Side-chain replacements in a minibinder directed at a YbaB/EbfC family protein

A tyrosine on a short helix, offering both an aromatic face and a hydroxyl group, is the most distinctive residue of the site considered here. It belongs to the target, a YbaB/EbfC family nucleoid-associated protein from Actinomycetes.

The target sequence is: MDLTAARIDEINRELGTLEGHAESRSGLVEAVVGVCHELRSLSIDPRVYRERDVEALAGDITEAMRAACAEVDRKAFAVGRVLLPDGADSATAALAYDPLLHELEKLIGKGPNESRW

The starting design, a minibinder of 75 residues, is: SRKRRRRLIEAALEPILDGMEEMAEETGEDVEVTIEPEGMYLSSALVAYYIMKALGLEIPEEVEELAREVAEELQ

A model of the two together, with the target as the first chain:
């Protein structure tokens, strides 16, 4: 696979559109995050005030956000796999994609560590 | 850190649940809350802040202070 400026730009655009979607196991909370794990949407089902279990709701929020992050990570990995030679397995692909993900985080200016925070 | 973030969410959720229930009683319909913060890396406290805002609730000082601190760090 050849990496050209046009190809890299296409990959960057695809990464920018990715979202991870997840619900808590209860189905009461849904979260949507972007490739940098930024929260884009959070929805809470009205059934939560009927049950009034604050601890469970807090767990549902945390669970949904974490699961959405895992989902977007998987999608980002699939997009980045385009840069690997044919026949690479997922373990080899993960090792090869860490530097690319780092570069892409610099390009979009968003990351969970020291880059902007 | 995880325990602190969890405690902040729980402390804010009591008034949030009260607000959702009160609004449902006033309107006669169940209330679903959806927030769409603009692409920021959120702490659990910002989640609570945006939910309280969406419900029109009085925001406790500690939630407002934390939201302000996080927002300034994102500038």
């Amino acid at each position: 696979m050849d990496l050209t400026a046009a190809r890299i730009d296409e990959i960057n655009r695809e990464l920018g559109t990715l979202e991870g979607h997840a619900e808590s196991r209860s189905g009461l909370v849904e979260a949507v995050v972007g490739v940098c794990h930024e929260l884009r949407s959070l929805s809470i089902d009205p059934r939560v005030y009927r049950e009034r279990d604050v601890e469970a709701l807090a767990g549902d929020i945390t669970e949904a956000m974490r699961a959405a992050c895992a989902e977007v990570d998987r999608k980002a990995f699939a997009v980045g796999r385009v840069l690997l030679p044919d026949g690479a397995d997922s373990a080899t692909a993960a090792l090869a994609y860490d530097p690319l993900l780092h570069e892409l985080e610099k390009l979009i200016g968003k990351g969970p560590n020291e880059s902007r925070w | 850190s995880r325990k602190r973030r969890r405690r902040l969410i729980e402390a804010a959720l009591e008034p949030i649940l009260d607000g959702m229930e009160e609004m449902a009683e006033e309107t006669g319909e169940d209330v679903e809350v959806t927030i769409e913060p603009e692409g920021m890396y959120l702490s659990s406290a910002l989640v609570a802040y945006y939910i309280m805002k969406a419900l029109g609730l009085e925001i406790p000082e500690e939630v407002e202070e934390l939201a302000r601190e996080v927002a300034e760090e994102l500038q």

None of these binders has been made or assayed, and all structures and binding effects are computed. Each variant is built on, and compared with, the best design so far, called the parent. The starting design has no reliably predicted position on the target.

One would expect the V33W variant to bind more weakly than the parent. The replacement puts a bulky indole in the binder's strand, in place of a small β-branched side chain well suited to that conformation. Neither design can be placed on the target with confidence, so contacts do not explain the loss. Valine stays.

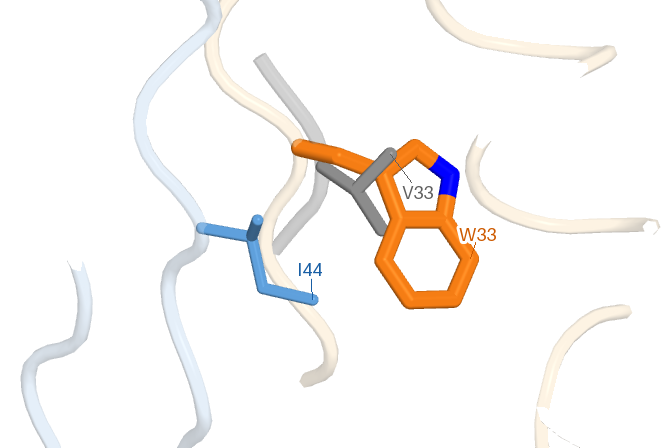
V33W is shown near target I44, with the old side chain in gray, the new one in orange and the target in blue. In every panel, a dashed line is a polar contact in that particular model; the text follows the consensus of the predictions, so the two can differ.

P15L, in the binder's first helix, is predicted to raise binding. Leucine makes no lasting contact with the target, yet the binder now takes up a defined position. Proline lacks the amide hydrogen needed for helical hydrogen bonding, so the gain plausibly comes from a more regular helix. P15L is carried forward.

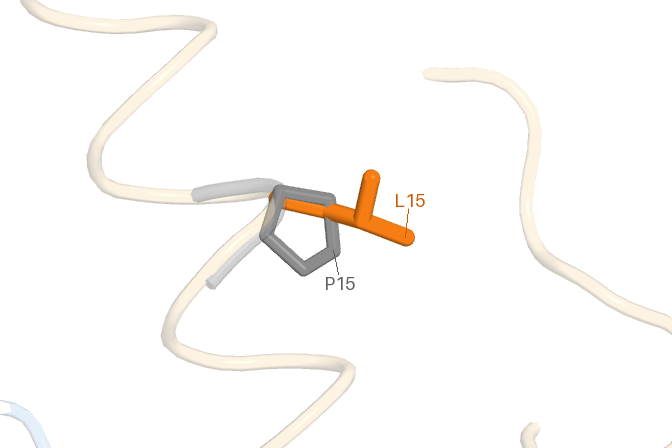
P15L is shown, with no target residue close enough to draw.

The binder is next modified through R2E, and its predicted affinity falls. Binder R2, at the start of the first helix, has no consistent partner on the target, but with glutamate there the complex is no longer reliably modelled. No direct contact accounts for this effect of reversing the charge, and arginine is retained.

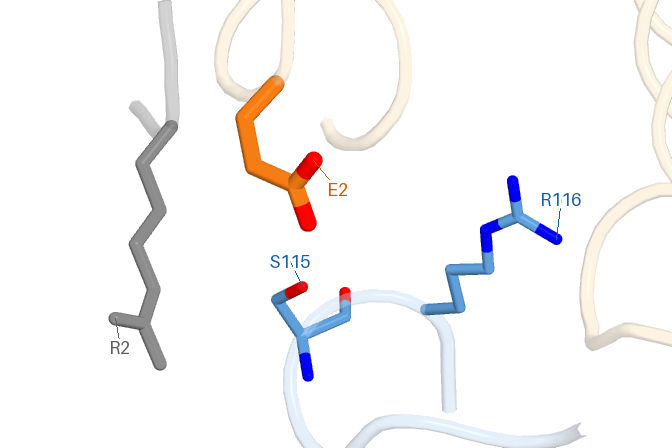
R2E is shown with target S115 and R116.

When E10K/Y41H is applied, binding is expected to strengthen. In the parent, binder E10 on the first helix rests against target V54, close to the like charge of target E55. Lysine keeps the V54 contact and forms a salt bridge with E55. In a binder loop, Y41 lies against target G111 and E114, whereas histidine meets target C36 and E38. Some packing is lost elsewhere, between binder M40, L42 and V47 and target L39, M65 and I61, respectively. Turning repulsion into attraction is a reasonable explanation for the gain, but neither replacement is examined alone. Both enter the parent.

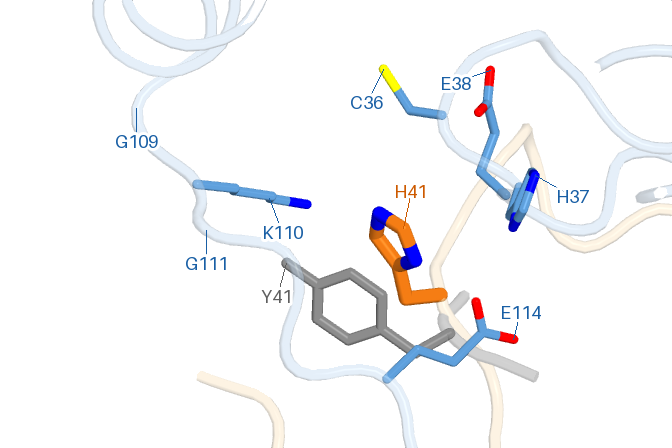
Y41H is shown among target C36, H37, E38, G111 and E114.

Computationally, the binder carrying L17K binds far less favorably than the parent. L17 projects from the binder's first helix into a patch formed by target V48, Y49, R52, V54 and L57. With lysine there, no dependable placement remains. The patch is largely nonpolar, and burying a charged amine in it is probably too costly. Leucine is kept.

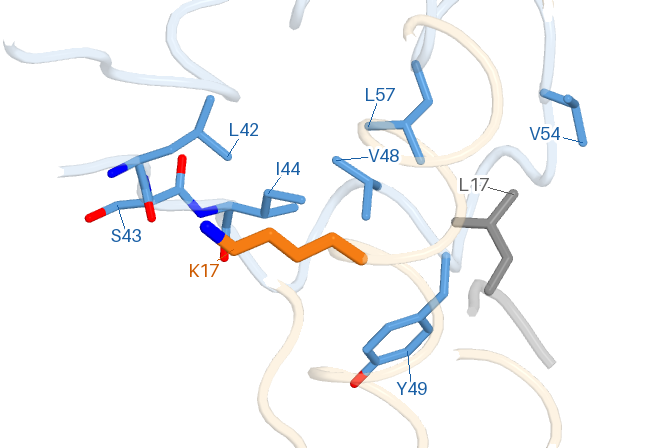
L17K is shown with the variant laid onto the parent's pose, near target V48, Y49, V54 and L57.

Modelling of Y50E against the target places it far above the parent. Neither tyrosine nor glutamate at this position in the binder's second helix touches the target consistently. The interface changes elsewhere: binder L42 gains packing against target H37 and M65, while binder H41 leaves target C36. The effect appears indirect, perhaps a change in how the helix and the preceding loop settle, and the contacts do not reveal its cause. Y50E is carried forward.

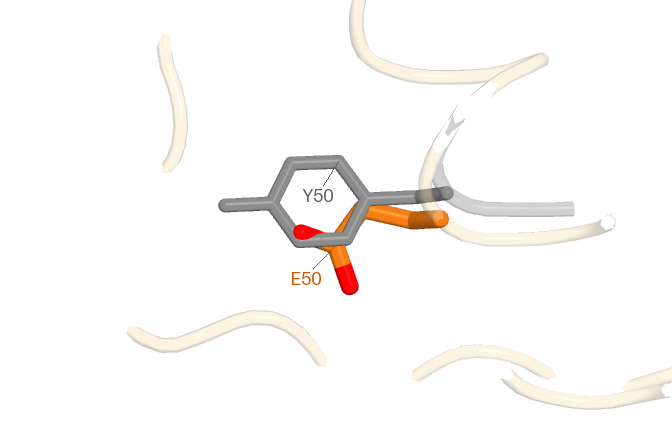
Y50E is shown without target residues, none being within drawing distance.

The M40R/L42F variant would be expected to bind more weakly than the parent. Both positions lie in the loop before the binder's second helix. Arginine preserves the main-chain hydrogen bond from position 40 to target L39. Binder L42, however, fits against target H37, L39 and M65, and phenylalanine only grazes the latter two. A rigid ring may suit this surface poorly, although the arginine could also contribute to the loss. Neither replacement is kept.

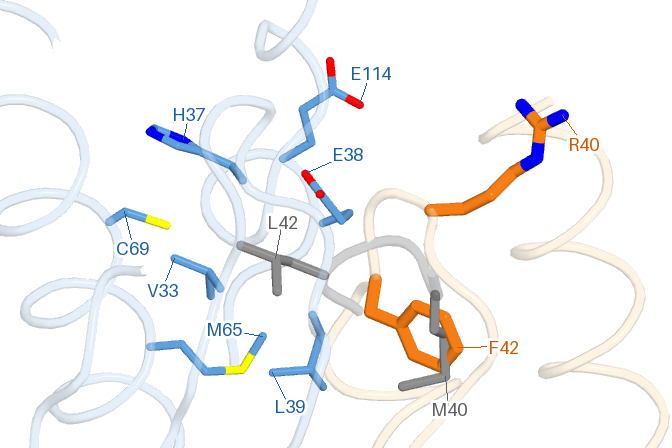
M40R/L42F is shown with target H37, E38, L39 and M65.

With M40N on the binder, predicted binding drops sharply. The main-chain hydrogen bond to target L39 disappears, leaving asparagine in glancing contact with target H37 and E38, and binder V47 separates from target L42. A backbone bond can depend on the side chain, and short, polar asparagine may favor a loop conformation that cannot make this one. Methionine remains.

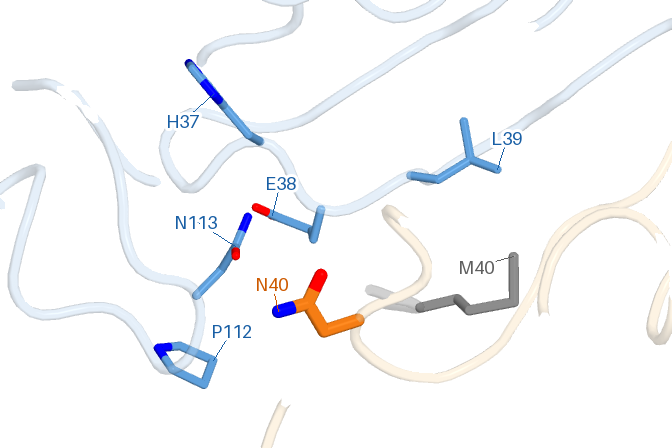
M40N is shown with target H37, E38, L39, P112 and N113.

The binder is altered through D30Y, and its computed affinity holds about steady. D30, in the loop before the binder's strand, touches target P46, hydrogen-bonds to target Y49 and forms a salt bridge with target R50. Tyrosine gives up the polar bonds and lies against P46 and Y49, while binder E32 gains contact with target S43. The new packing may offset the loss, or the polar bonds may be worth little. The parent is unchanged.

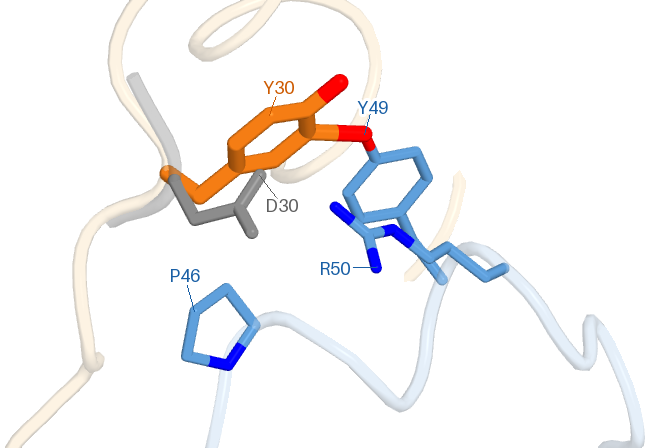
D30Y is shown with target P46, Y49 and R50.

When R6K/M40I is applied, the modelled association weakens greatly. Binder R6, in the first helix, only brushes target W117, and lysine has no stable contact. Isoleucine at position 40 loses the backbone bond to target L39 and scarcely reaches that residue or E38. Binder K10 also loses its packing against target V54 and E55, as does binder V47 against target L42. The resemblance to M40N suggests that a β-branched residue disturbs the loop, but a contribution from R6K cannot be excluded. Both are discarded.

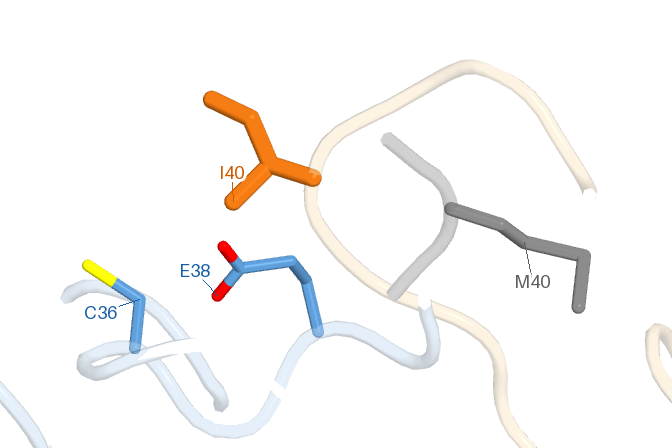
M40I is shown with the parent laid onto the new pose, beside target C36 and E38.

In the computed complex, the binder carrying L42N binds much less favorably than the parent. Leucine's packing against target H37, L39 and M65 gives way to a marginal contact with target P99. The disturbance spreads, as binder K10 loses its salt bridge with target E55 and binder V47 parts from target L42. The binder's leucine thus seems to be a hydrophobic anchor, which a polar residue of similar size cannot replace, and it is retained.

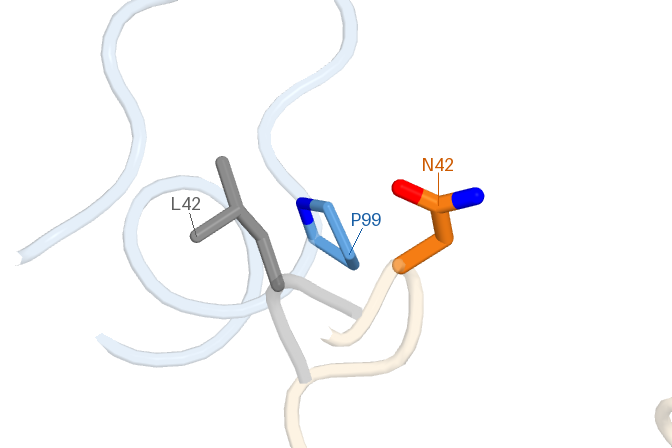
L42N is shown with the parent superposed on the new pose, near target P99.

Prediction places S44L above the parent. Serine, early in the binder's second helix, contacts only target W117. Leucine keeps that contact and extends to A58 and I61 on a target helix, and binder V47 regains its packing against I61. The larger nonpolar side chain probably covers hydrophobic surface that serine leaves unused. S44L joins the parent.

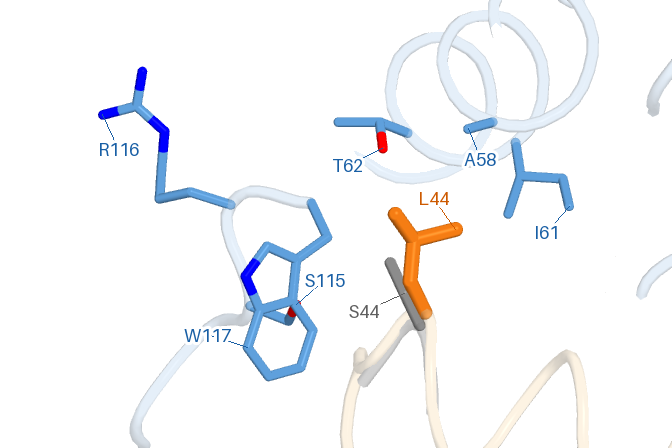
S44L is shown with target A58, I61, T62 and W117.

One would expect the D30F variant to bind about as tightly as the parent. Like tyrosine, phenylalanine rests against target P46 and Y49 and forfeits aspartate's hydrogen bond to Y49 and salt bridge with R50. Binder M20 also loses contact with target Y49. Aromatic packing again seems an even exchange for polar bonds, and the replacement is not adopted.

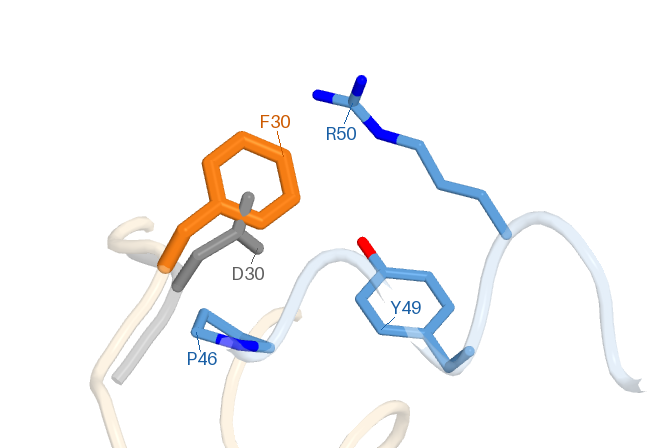
D30F is shown with target P46, Y49 and R50.

D30S on the binder leaves predicted binding essentially flat. Serine makes neither of aspartate's polar bonds and only skims target P46. Since it offers no compensating ring, the simplest reading of all three replacements is that position 30 contributes little, perhaps because water competes well for its polar partners. Aspartate stays.

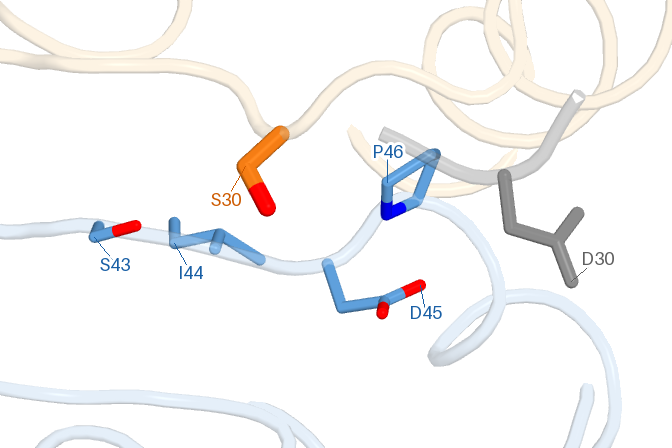
D30S is shown with the parent laid onto the new pose, alongside target S43, I44, D45 and P46.

The binder is modified through I9V, and its modelled affinity is about unchanged. Both side chains reach from the first helix to target W117. Valine is shorter by one carbon but still branched and nonpolar, which apparently suffices against the indole. The parent keeps isoleucine.

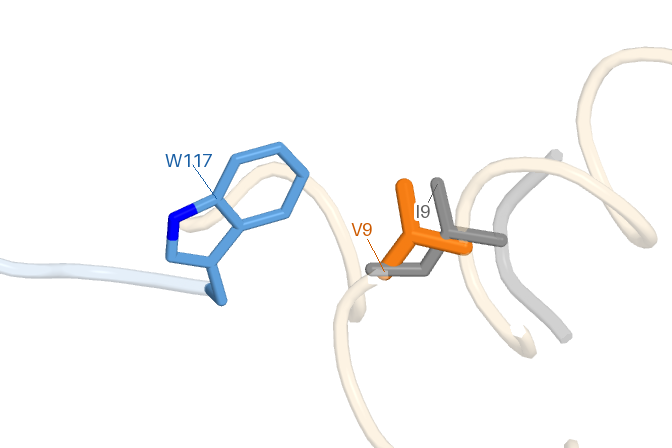
I9V is shown with target W117.

When I35R is applied, binding is predicted to weaken severely. I35, in the binder's strand, pairs with target L42 through the backbone and also packs against it. Arginine keeps the hydrogen bond but not the packing. Although binder I51 now reaches target L42, binder M20 and L44 lose contact with target V48 and A58, respectively, and binder T34 loses its hydrogen bond to target S43. Strand pairing alone appears insufficient without a nonpolar side chain to cover the target leucine. The variant is set aside.

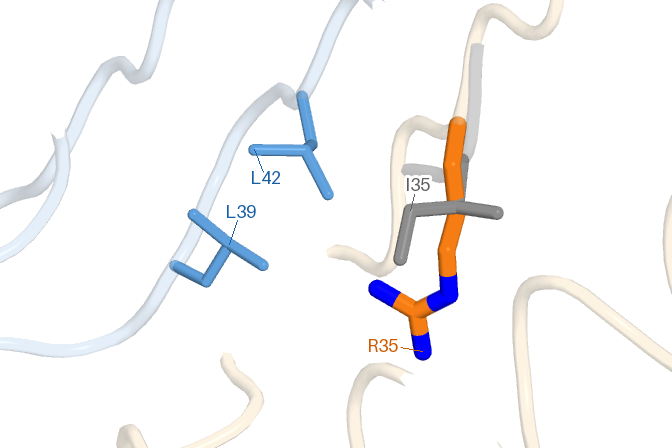
I35R is shown with target L39 and L42.

Computationally, the binder carrying E36Q binds comparably to the parent. Just past the binder's strand, glutamate and glutamine alike make only slight contact with target R40 and S41. The negative charge seems to gain little from the nearby arginine, and the parent stands.

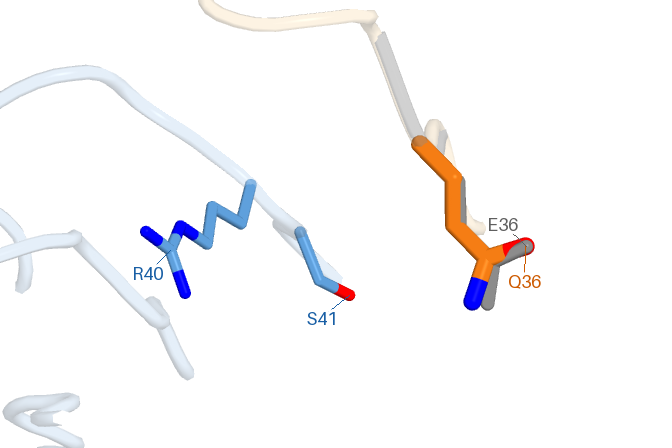
E36Q is shown with target R40 and S41.

Modelling of E21Q/E36L places it roughly level with the parent. On the binder's first helix, glutamine keeps glutamate's packing against target Y49 and adds a hydrogen bond to target R52. Leucine at binder position 36 makes firmer contact with target S41. These added contacts may be too peripheral to matter, or the two replacements may offset each other. Neither is carried forward.

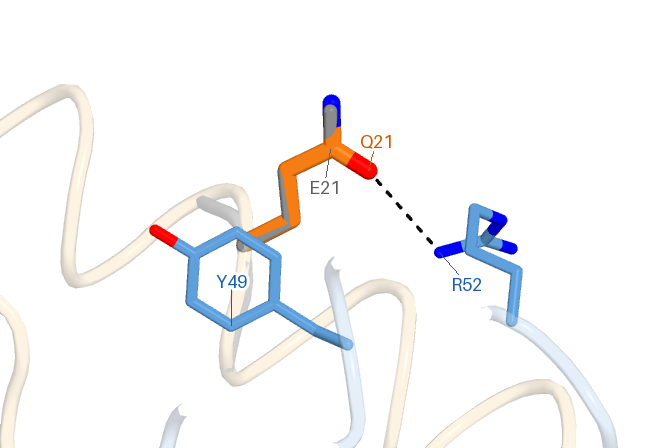
E21Q is shown with the parent laid onto the new pose, next to target Y49 and R52.

The best design overall is the E10K/P15L/Y41H/S44L/Y50E variant, which has a confidently modelled interface and is predicted to bind far better than the starting design.

Its sequence is: SRKRRRRLIKAALELILDGMEEMAEETGEDVEVTIEPEGMHLSLALVAYEIMKALGLEIPEEVEELAREVAEELQ

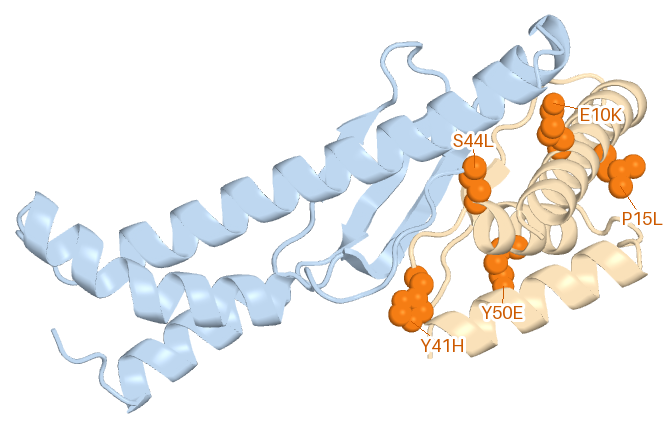
The whole final complex is shown with the target in pale blue, the binder in pale orange and the side chains that differ from the start as orange spheres.

Against this target, the predictions favor a binder that pairs with the target's strand and surrounds that pairing with nonpolar side chains. Binder V33, I35 and M40 make backbone hydrogen bonds to target I44, L42 and L39, respectively. Aliphatic residues are favored at binder position 17, against the patch around target Y49; at 35, over target L42; at 42, against target H37, L39 and M65; and at 44, against target A58, I61 and W117. Methionine is the preferred residue among those tried at binder position 40. Lysine at binder position 10 complements target E55, although its benefit is seen only together with Y41H. Away from direct contact, the predictions prefer leucine to proline at binder position 15, glutamate to tyrosine at 50, and arginine to glutamate at 2.

On the binder, the predictions disfavor a positive charge at 17 or 35, asparagine at 40 or 42, and tryptophan at 33, with less certain evidence against isoleucine or arginine at 40 and phenylalanine at 42. Positions 9, 21, 30 and 36 tolerate the replacements tried without predicted gain. Preserving and extending the hydrophobic packing beside the paired strands is therefore expected to matter more than adjusting polar contacts at the rim.